# Substitutions in a minibinder against Streptomyces adenylate cyclase

Target, adenylate cyclase from Streptomyces (possibly a single domain): MSVEIERKYVVVSNAWRSDVDGGERMRQGYLAVPGTCSVRVRVRGEAAWLCVKGPRQGDARSEFEYPVPLEDAQEMLRDLCGDRLIDKTRYRCELDGFTIEVDEFSGANDGLVLAEVELPQQGMSLPDLPDWIGPDVTKDDRYYNSHLSRDPYREWALPSS

Starting binder: QKFDFEDPDKELARILRDIIKAAAKAAFKGGGGPPDFDALMSNPEFSEFYEDFMEFIERKRNR

Co-folded model of the target and the binder:
Amino acid sequence: MSVEIERKYVVVSNAWRSDVDGGERMRQGYLAVPGTCSVRVRVRGEAAWLCVKGPRQGDARSEFEYPVPLEDAQEMLRDLCGDRLIDKTRYRCELDGFTIEVDEFSGANDGLVLAEVELPQQGMSLPDLPDWIGPDVTKDDRYYNSHLSRDPYREWALPSS
Amino acid sequence: QKFDFEDPDKELARILRDIIKAAAKAAFKGGGGPPDFDALMSNPEFSEFYEDFMEFIERKRNR
Repeated sequence: MSVEIERKYVVVSNAWRSDVDGGERMRQGYLAVPGTCSVRVRVRGEAAWLCVKGPRQGDARSEFEYPVPLEDAQEMLRDLCGDRLIDKTRYRCELDGFTIEVDEFSGANDGLVLAEVELPQQGMSLPDLPDWIGPDVTKDDRYYNSHLSRDPYREWALPSS
Repeated sequence: QKFDFEDPDKELARILRDIIKAAAKAAFKGGGGPPDFDALMSNPEFSEFYEDFMEFIERKRNR
């Protein structure tokens, strides 16, 4: 078990692309979202995990990860997740000792780019952030992967055509 | 902890037990009492996950 402490932001321009190194494709599926926690499978390259995340308390939440064989994870994604899928590419950059992860979504969540700033401990002051980082959405449940897997970004964030 | 590739269905069963413990602990975190396994197992979505994952493990055993 570890505690994940992070702030989540909407990315508001393409300028981030020059600040990051190459990305890593992630496919995720939710097996269950009971109450305020979630059970998911994640495939990243040739590695895979089952993950449990607890409820948010401010910008912190517990997480538990269990490595699994890639073939098993791919079967879980196919057979145990239904349509509760997330497809994104994760990029990283470092800023003043902080790690910034930039997630560029595709598929049902196409058009969404989020930045997550990991904090070494809760309550820590953030550095000056790049201009491409927009609104803080840490407390907006709609921007979390578990919600996005059931209510994709394109269905609630974009105006009707 | 690494996955034991020599006995994957035992490993998946262990992971399921760990998931149940983690989910009950996570749903309970912030209070002072024990993990709420009853609330977790009575949740319809978690119940369905549990049954589906058990079936997945059983299919692996038969390969």

All structures and binding effects here are computed, not measured.

## Variant 1

Q: Is a binder with p.Gln1Asn, p.Phe46Ile and p.Asp52Lys predicted to bind better, worse or the same as the working design, initially the starting binder?

A: Worse. In helix 3, Ile46 still rests on target Pro34, and Lys52, like Asp52, only grazes target Leu80. Terminal Asn1 stays peripheral. The binder shifts, gaining a backbone hydrogen bond to target Pro67, but its Ile15 loses target Tyr66 and its Ala22 loses target Val52 and Phe64. That loosening of helix 1 may explain the decline.

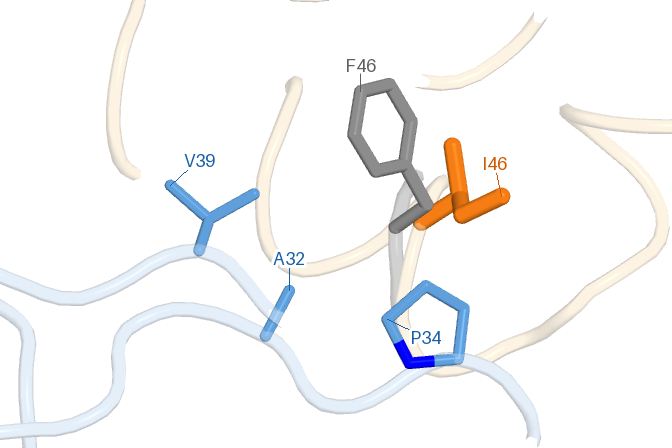
p.Phe46Ile beside target Ala32, Pro34 and Val39, with the old side chain gray, the new one orange and target residues blue. These views use one predicted model apiece and draw its polar contacts as dashes; only those that persist from model to model count as bonds in the text.

## Variant 2

Q: Do p.Phe3Tyr and p.Asp18Arg weaken predicted binding?

A: No, it is about unchanged. In the N-terminal loop, Tyr3 keeps target Pro69 but loses Val68. In helix 1, Arg18 lies against target Tyr66 without the backbone hydrogen bond Asp18 made, so that bond seems dispensable.

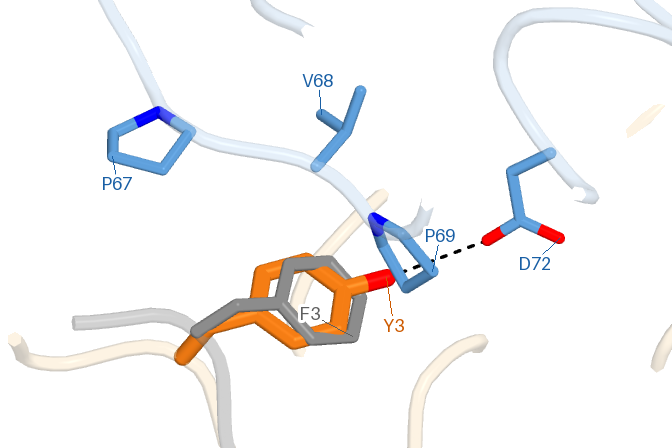
p.Phe3Tyr beside target Pro67, Val68, Pro69 and Asp72.

## Variant 3

Q: A colleague expects p.Leu12Ala, p.Ala22Gln and p.Asp52Pro to bind more poorly than the working design. Does the prediction agree?

A: Yes, by a wide margin, and no reliable pose emerges. Binder Leu12 and Asp52 had only skimmed the target, whereas Ala22 sat against target Val52 and Phe64. Polar glutamine may suit that greasy patch badly, and proline could disrupt helix 3.

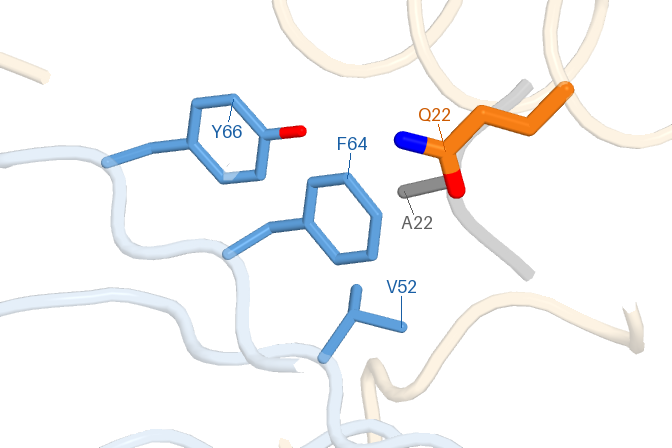
p.Ala22Gln overlaid on the earlier pose, with target Val52, Phe64 and Tyr66.

## Variant 4

Q: What affinity change is expected from p.Gln1Asp, p.Phe5Val and p.Ala22Met?

A: A decrease. Asp1 remains marginal and Met22 keeps target Val52 and Phe64, but the smaller loop residue Val5 loses the hold Phe5 had on target Pro69. Binder Leu40 and Asn43 also leave target Pro34. These losses may outweigh the packing gained elsewhere.

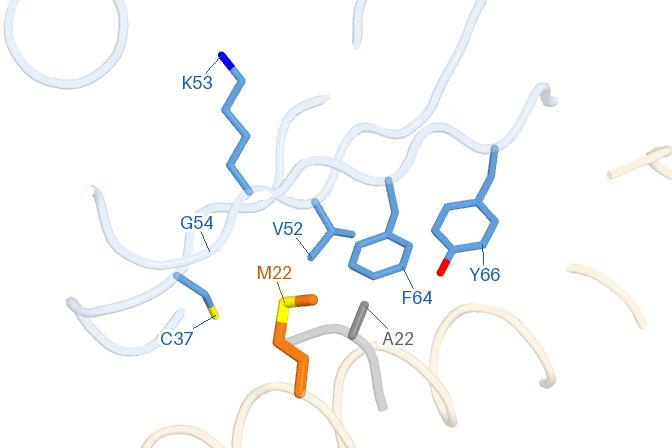
p.Ala22Met beside target Val52, Phe64 and Tyr66.

## Variant 5

Q: Should I expect p.Phe3Met and p.Ala26Gly to boost binding?

A: No, expect a steep decline, with no dependable pose. Binder Phe3 had covered target Val68 and Pro69, while Ala26 hardly reached the target. Losing the ring could weaken loop packing, and flexible glycine could fray helix 1.

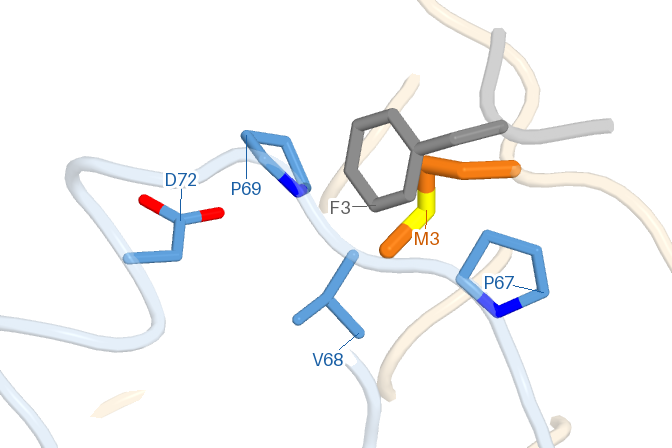
p.Phe3Met beside target Pro67, Val68, Pro69 and Asp72.

## Variant 6

Q: Predict the consequence of p.Phe5Ile, p.Leu12Ala and p.Ala22Asn for target engagement.

A: Probably much weaker engagement; the binder cannot be placed confidently. Asparagine brings a polar, helix-disfavoring side chain to the site facing target Val52 and Phe64. However, the ring that met target Pro69 is gone too, and trimming binder Leu12 may weaken the fold.

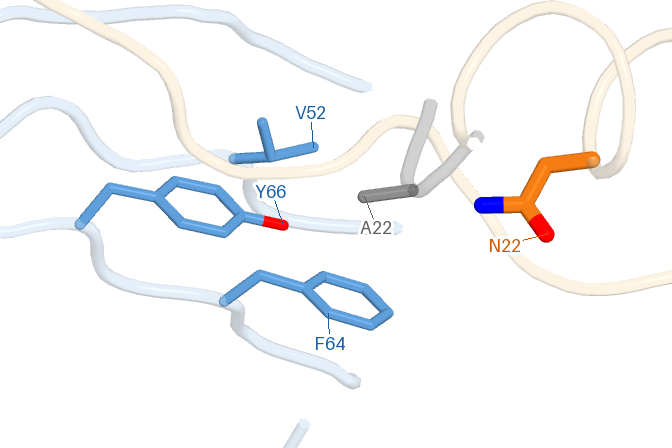
p.Ala22Asn overlaid on the earlier pose, with target Val52, Phe64 and Tyr66.

## Variant 7

Q: Is predicted binding better, worse or the same with p.Asp18Lys, p.Ala22Val and p.Lys29Gln?

A: About the same. Lys18 packs against target Tyr66 without the backbone hydrogen bond, and loop residue Gln29 gives up only faint contacts. Val22 retains target Val52 and Phe64, suggesting that a compact hydrophobic replacement can fit.

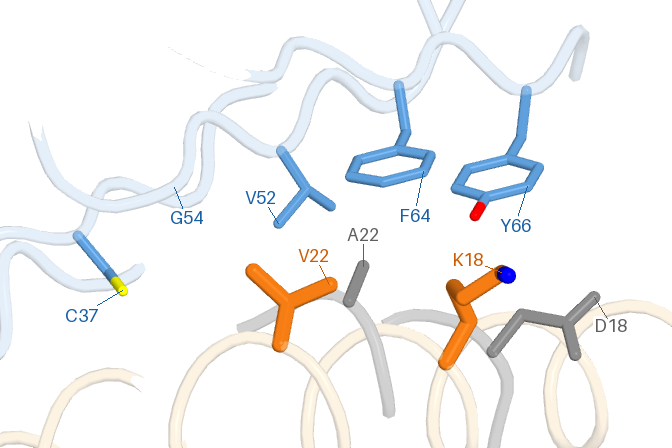
p.Ala22Val and p.Asp18Lys beside target Val52, Phe64 and Tyr66.

## Variant 8

Q: Do p.Asp7Arg and p.Asp52Lys make this a weaker binder in the prediction?

A: No, a stronger one. Loop position 7 has no lasting target contact before or after, and position 52 still just brushes target Leu80. Binder Arg59, however, gains a salt bridge to target Glu75. Replacing acids with bases may suit the acidic target helix bearing Asp72, Glu75 and Asp79, although Lys52 also appeared in the weaker variant 1. Both substitutions enter the working design.

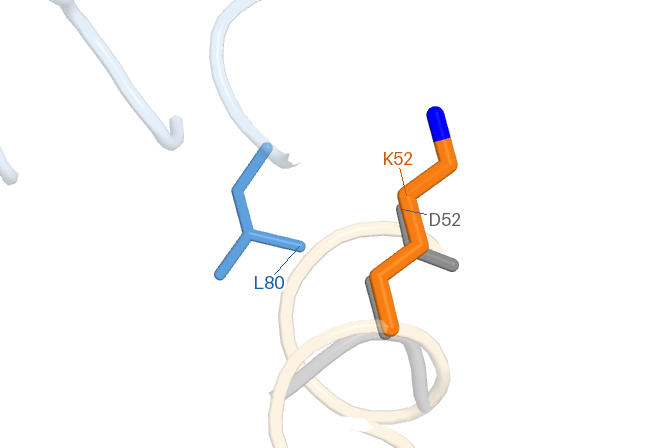
p.Asp52Lys beside target Leu80.

## Variant 9

Q: Does the prediction support a colleague's view that p.Ala27Arg and p.Phe46Leu bind more poorly than the working design?

A: Yes, far more poorly. Position 27 in helix 1 stays clear of the target, and Leu46 still meets target Pro34. Yet the binder moves, and its Phe3, Asp18 and Ile19 lose target Pro69, Tyr66 and Leu50, respectively. Altered packing within the binder could be responsible.

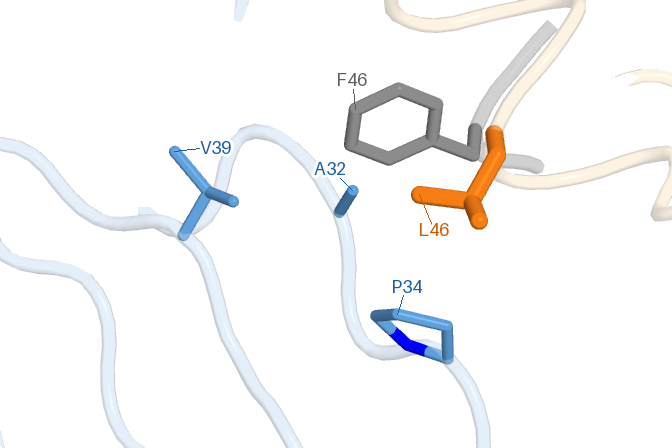
p.Phe46Leu beside target Ala32, Pro34 and Val39.

## Variant 10

Q: How is affinity expected to change with p.Phe3Leu, p.Ala22Val and p.Phe46Ala?

A: A large decrease, with no credible pose. The binder loses the rings that lay on target Pro69 and Pro34. Since Val22 was tolerated in variant 7, suspicion falls on those losses, particularly the drastic shortening at position 46.

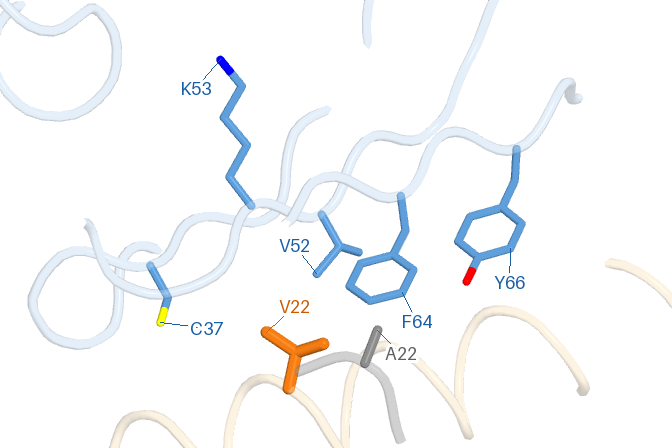
p.Ala22Val beside target Val52, Phe64 and Tyr66.

## Variant 11

Q: Is a boost in binding likely from p.Phe3Leu and p.Ala26Gly?

A: No, expect little change. The pose shifts, and binder position 3 trades target Pro69 for Leu50, Tyr66 and Val68, adding a backbone hydrogen bond to Pro67. Gly26 stays marginal, while binder Ile19 loses target Leu50 and Tyr66. Gains and losses appear to cancel, which further implicates Ala46 in variant 10.

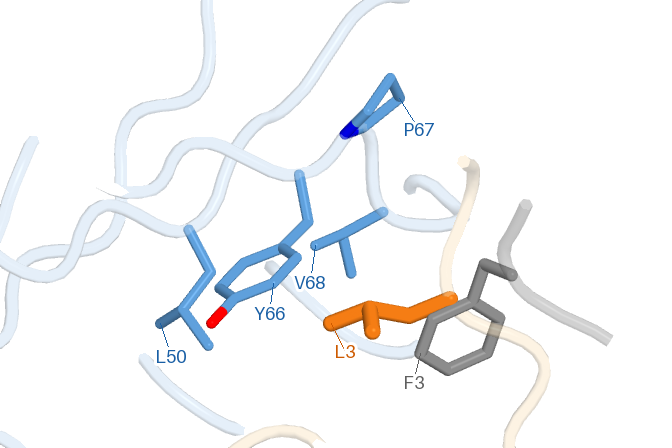
p.Phe3Leu with target Leu50, Tyr66, Pro67 and Val68, the old binder overlaid on the new pose.

## Variant 12

Q: What do you predict for target engagement with p.Phe3Arg, p.Leu12Glu and p.Ile19Leu?

A: Probably far weaker engagement, without a trustworthy pose. Binder Ile19 had nestled among target Val39, Leu50, Val52 and Tyr66, where leucine's different branching may fit poorly. The other substitutions put charges at formerly hydrophobic positions, so the cause is unresolved.

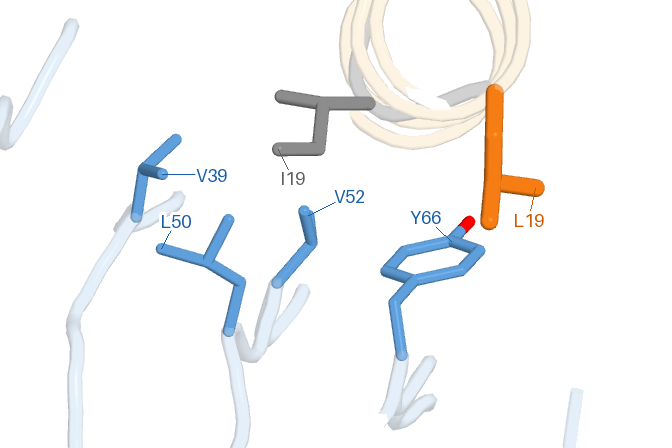
p.Ile19Leu overlaid on the earlier pose, with target Val39, Leu50, Val52 and Tyr66.

## Variant 13

Q: With p.Ala26Gly and p.Lys29Met, is computed binding better, worse or the same?

A: Worse. Both positions lose their faint contacts with the target loop around Pro55 and Gln57. Binder Ile19, Ala22 and Leu40 also part from target Leu50, Val52 and Pro34, respectively. Glycine may loosen helix 1, a cost the new loop contacts could have offset in variant 11.

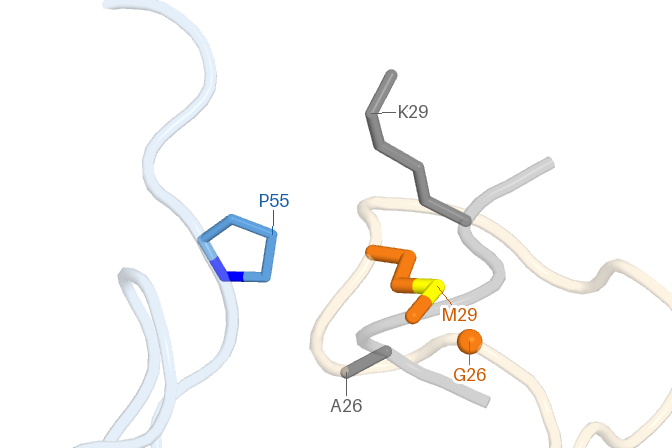
p.Lys29Met and p.Ala26Gly near target Pro55, the old binder overlaid on the new pose.

## Variant 14

Q: Do p.Asp18Tyr, p.Ala22Val and p.Phe46Val weaken modelled binding?

A: Yes, greatly, and the pose is uncertain. Val22 has been tolerated before, leaving the added bulk beside target Tyr66 and the lost ring over target Pro34 as likelier causes.

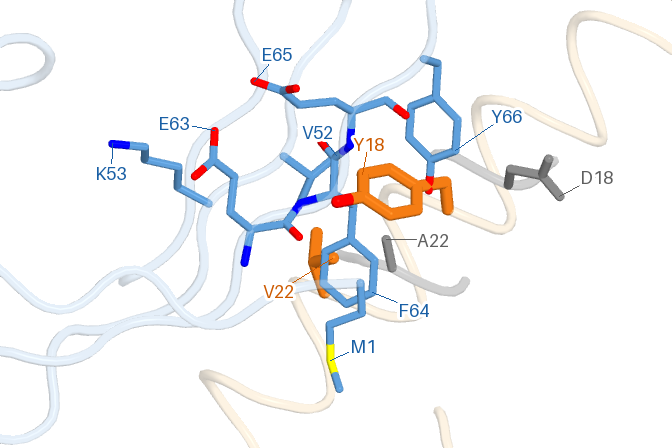
p.Asp18Tyr and p.Ala22Val overlaid on the earlier pose, with target Val52, Phe64 and Tyr66.

## Variant 15

Q: My colleague thinks p.Ala26Gly and p.Asn43Asp bind less well than the working design. Is that the prediction?

A: Yes. Loop residue Asn43 packed against target Pro34, which charged Asp43 scarcely reaches. Gly26 only skims target Pro55, and binder Ile19 and Ala22 again lose hydrophobic contacts, consistent with a less firmly seated helix 1.

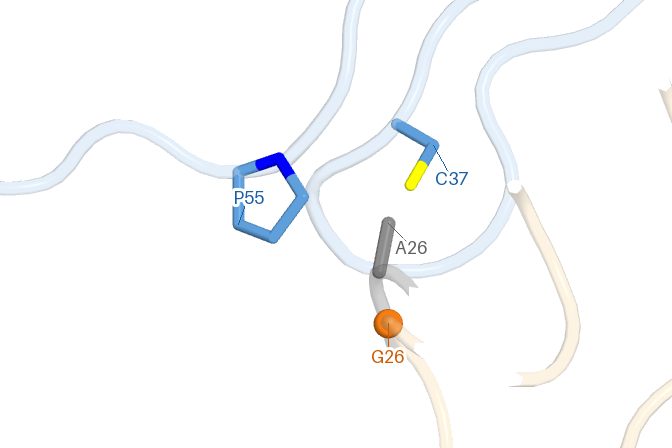
p.Ala26Gly near target Cys37 and Pro55, the old binder overlaid on the new pose.

## Variant 16

Q: What is the expected affinity change for p.Asp18Phe, p.Lys29Gln and p.Phe56Tyr?

A: A large decrease. Phe18 keeps target Tyr66 but lacks the backbone hydrogen bond, and Gln29 settles on target Pro55. In helix 3, Tyr56 retains target Met76 and Leu80 and hydrogen-bonds to Glu75. However, binder Ile19 loses target Leu50 and Tyr66, and Ala22 loses target Phe64. The new contacts apparently cannot replace that central packing.

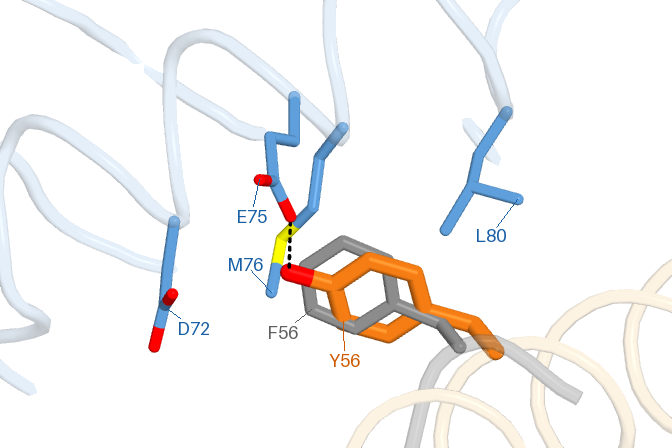
p.Phe56Tyr beside target Asp72, Glu75, Met76 and Leu80.

## Variant 17

Q: Should I expect a binding boost from p.Glu11Tyr, p.Asp18Arg and p.Ala23Leu?

A: Yes, a boost is likely. All lie in helix 1. Glu11 had no stable contact, whereas Tyr11 packs against target Pro69 and Asp72 and hydrogen-bonds to the latter. Leu23 reaches target Val39 and Val52, extending hydrophobic packing where alanine fell short. Arg18 keeps target Tyr66 and appeared in the neutral variant 2, so Tyr11 and Leu23 are the likelier contributors, though neither is tested alone. The working design takes all three.

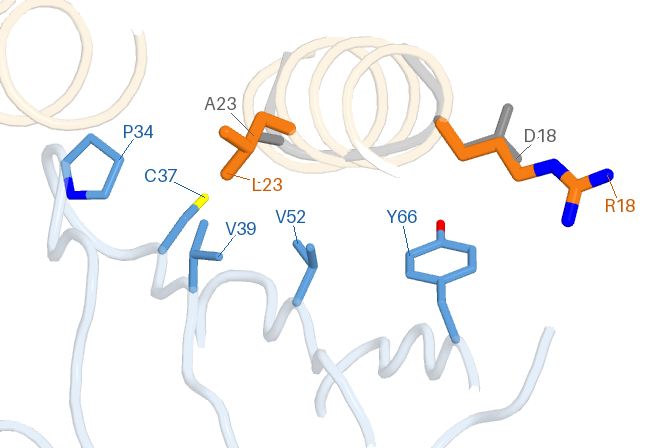
p.Ala23Leu and p.Asp18Arg beside target Val39, Val52 and Tyr66.

## Variant 18

Q: Predict how p.Phe49Tyr and p.Phe56Ala affect target engagement.

A: Probably much weaker engagement, and no convincing pose is found. In helix 3, Phe49 had rested on target Leu31, Ala32 and Val39, and Phe56 on target Glu75, Met76 and Leu80. Burying a hydroxyl at the first site or removing the ring at the second could each be costly.

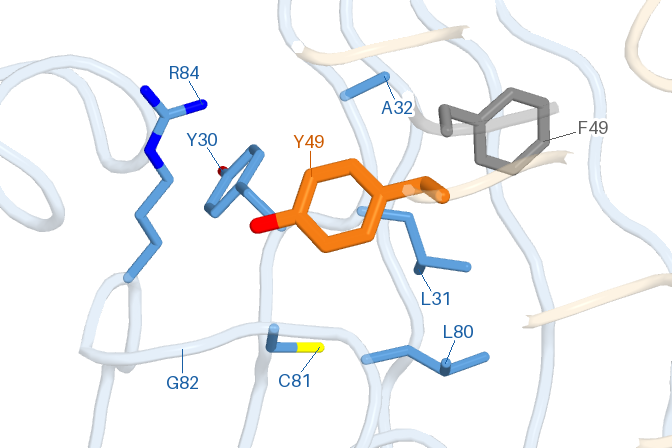
p.Phe49Tyr beside target Leu31, Ala32, Leu80 and Arg84.

## Variant 19

Q: Are p.Lys25Glu and p.Ala26Leu predicted to make binding better, worse or the same?

A: About the same. In helix 1, Glu25 largely gives up the packing of Lys25 against target Phe64, while Leu26 gains target Cys37, Gly54 and Phe64. The effects may offset each other, and neither substitution is kept.

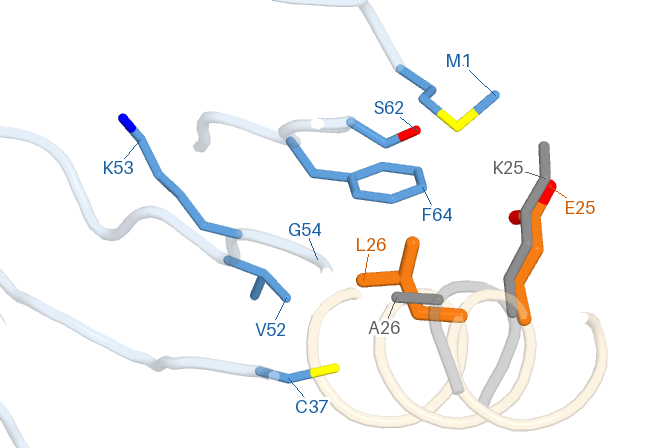
p.Ala26Leu and p.Lys25Glu beside target Cys37, Gly54 and Phe64.

## What this target wants from a binder

The best design is variant 17, carrying p.Asp7Arg, p.Glu11Tyr, p.Asp18Arg, p.Ala23Leu and p.Asp52Lys. It is predicted to bind far better than the starting binder, with a confidently modelled interface.

Final binder: QKFDFERPDKYLARILRRIIKALAKAAFKGGGGPPDFDALMSNPEFSEFYEKFMEFIERKRNR

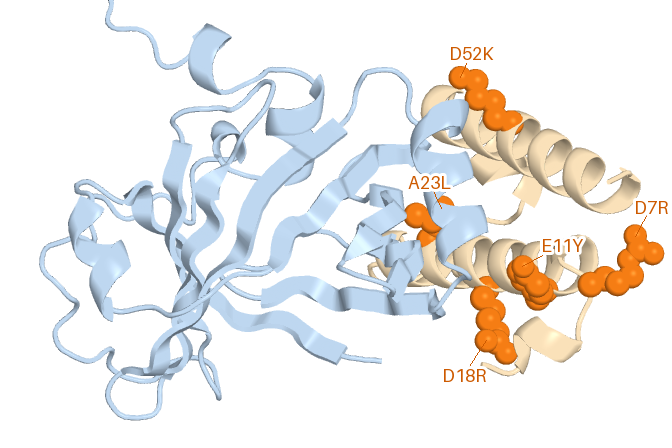
The final complex, with the target pale blue, the binder pale orange and side chains differing from the start as orange spheres.

The predictions favor a hydrophobic face on helix 1: Ile15, Ile19, a compact residue at 22 and Leu23, covering target Val39, Leu50, Val52, Phe64 and Tyr66. At its edge, binder position 18 accepts aspartate, lysine or arginine, while Phe3 and Tyr11 flank target Pro69, the tyrosine also hydrogen-bonding to target Asp72.

On helix 3, they favor keeping Phe49, Phe53 and Phe56 against the target surface spanning Leu31, Met76 and Leu80. Basic Arg59 and Lys60 complement target Asp72, Glu75 and Asp79, while binder Glu45 pairs with target Arg84 and hydrogen-bonds to the backbone of Val33.

The predictions disfavor replacing binder Phe46 with smaller side chains, shrinking or charging Leu12, placing polar residues at 22 or aromatic ones at 18, and introducing proline or, usually, glycine into the helices. These warnings are inferences, because every variant combines several substitutions.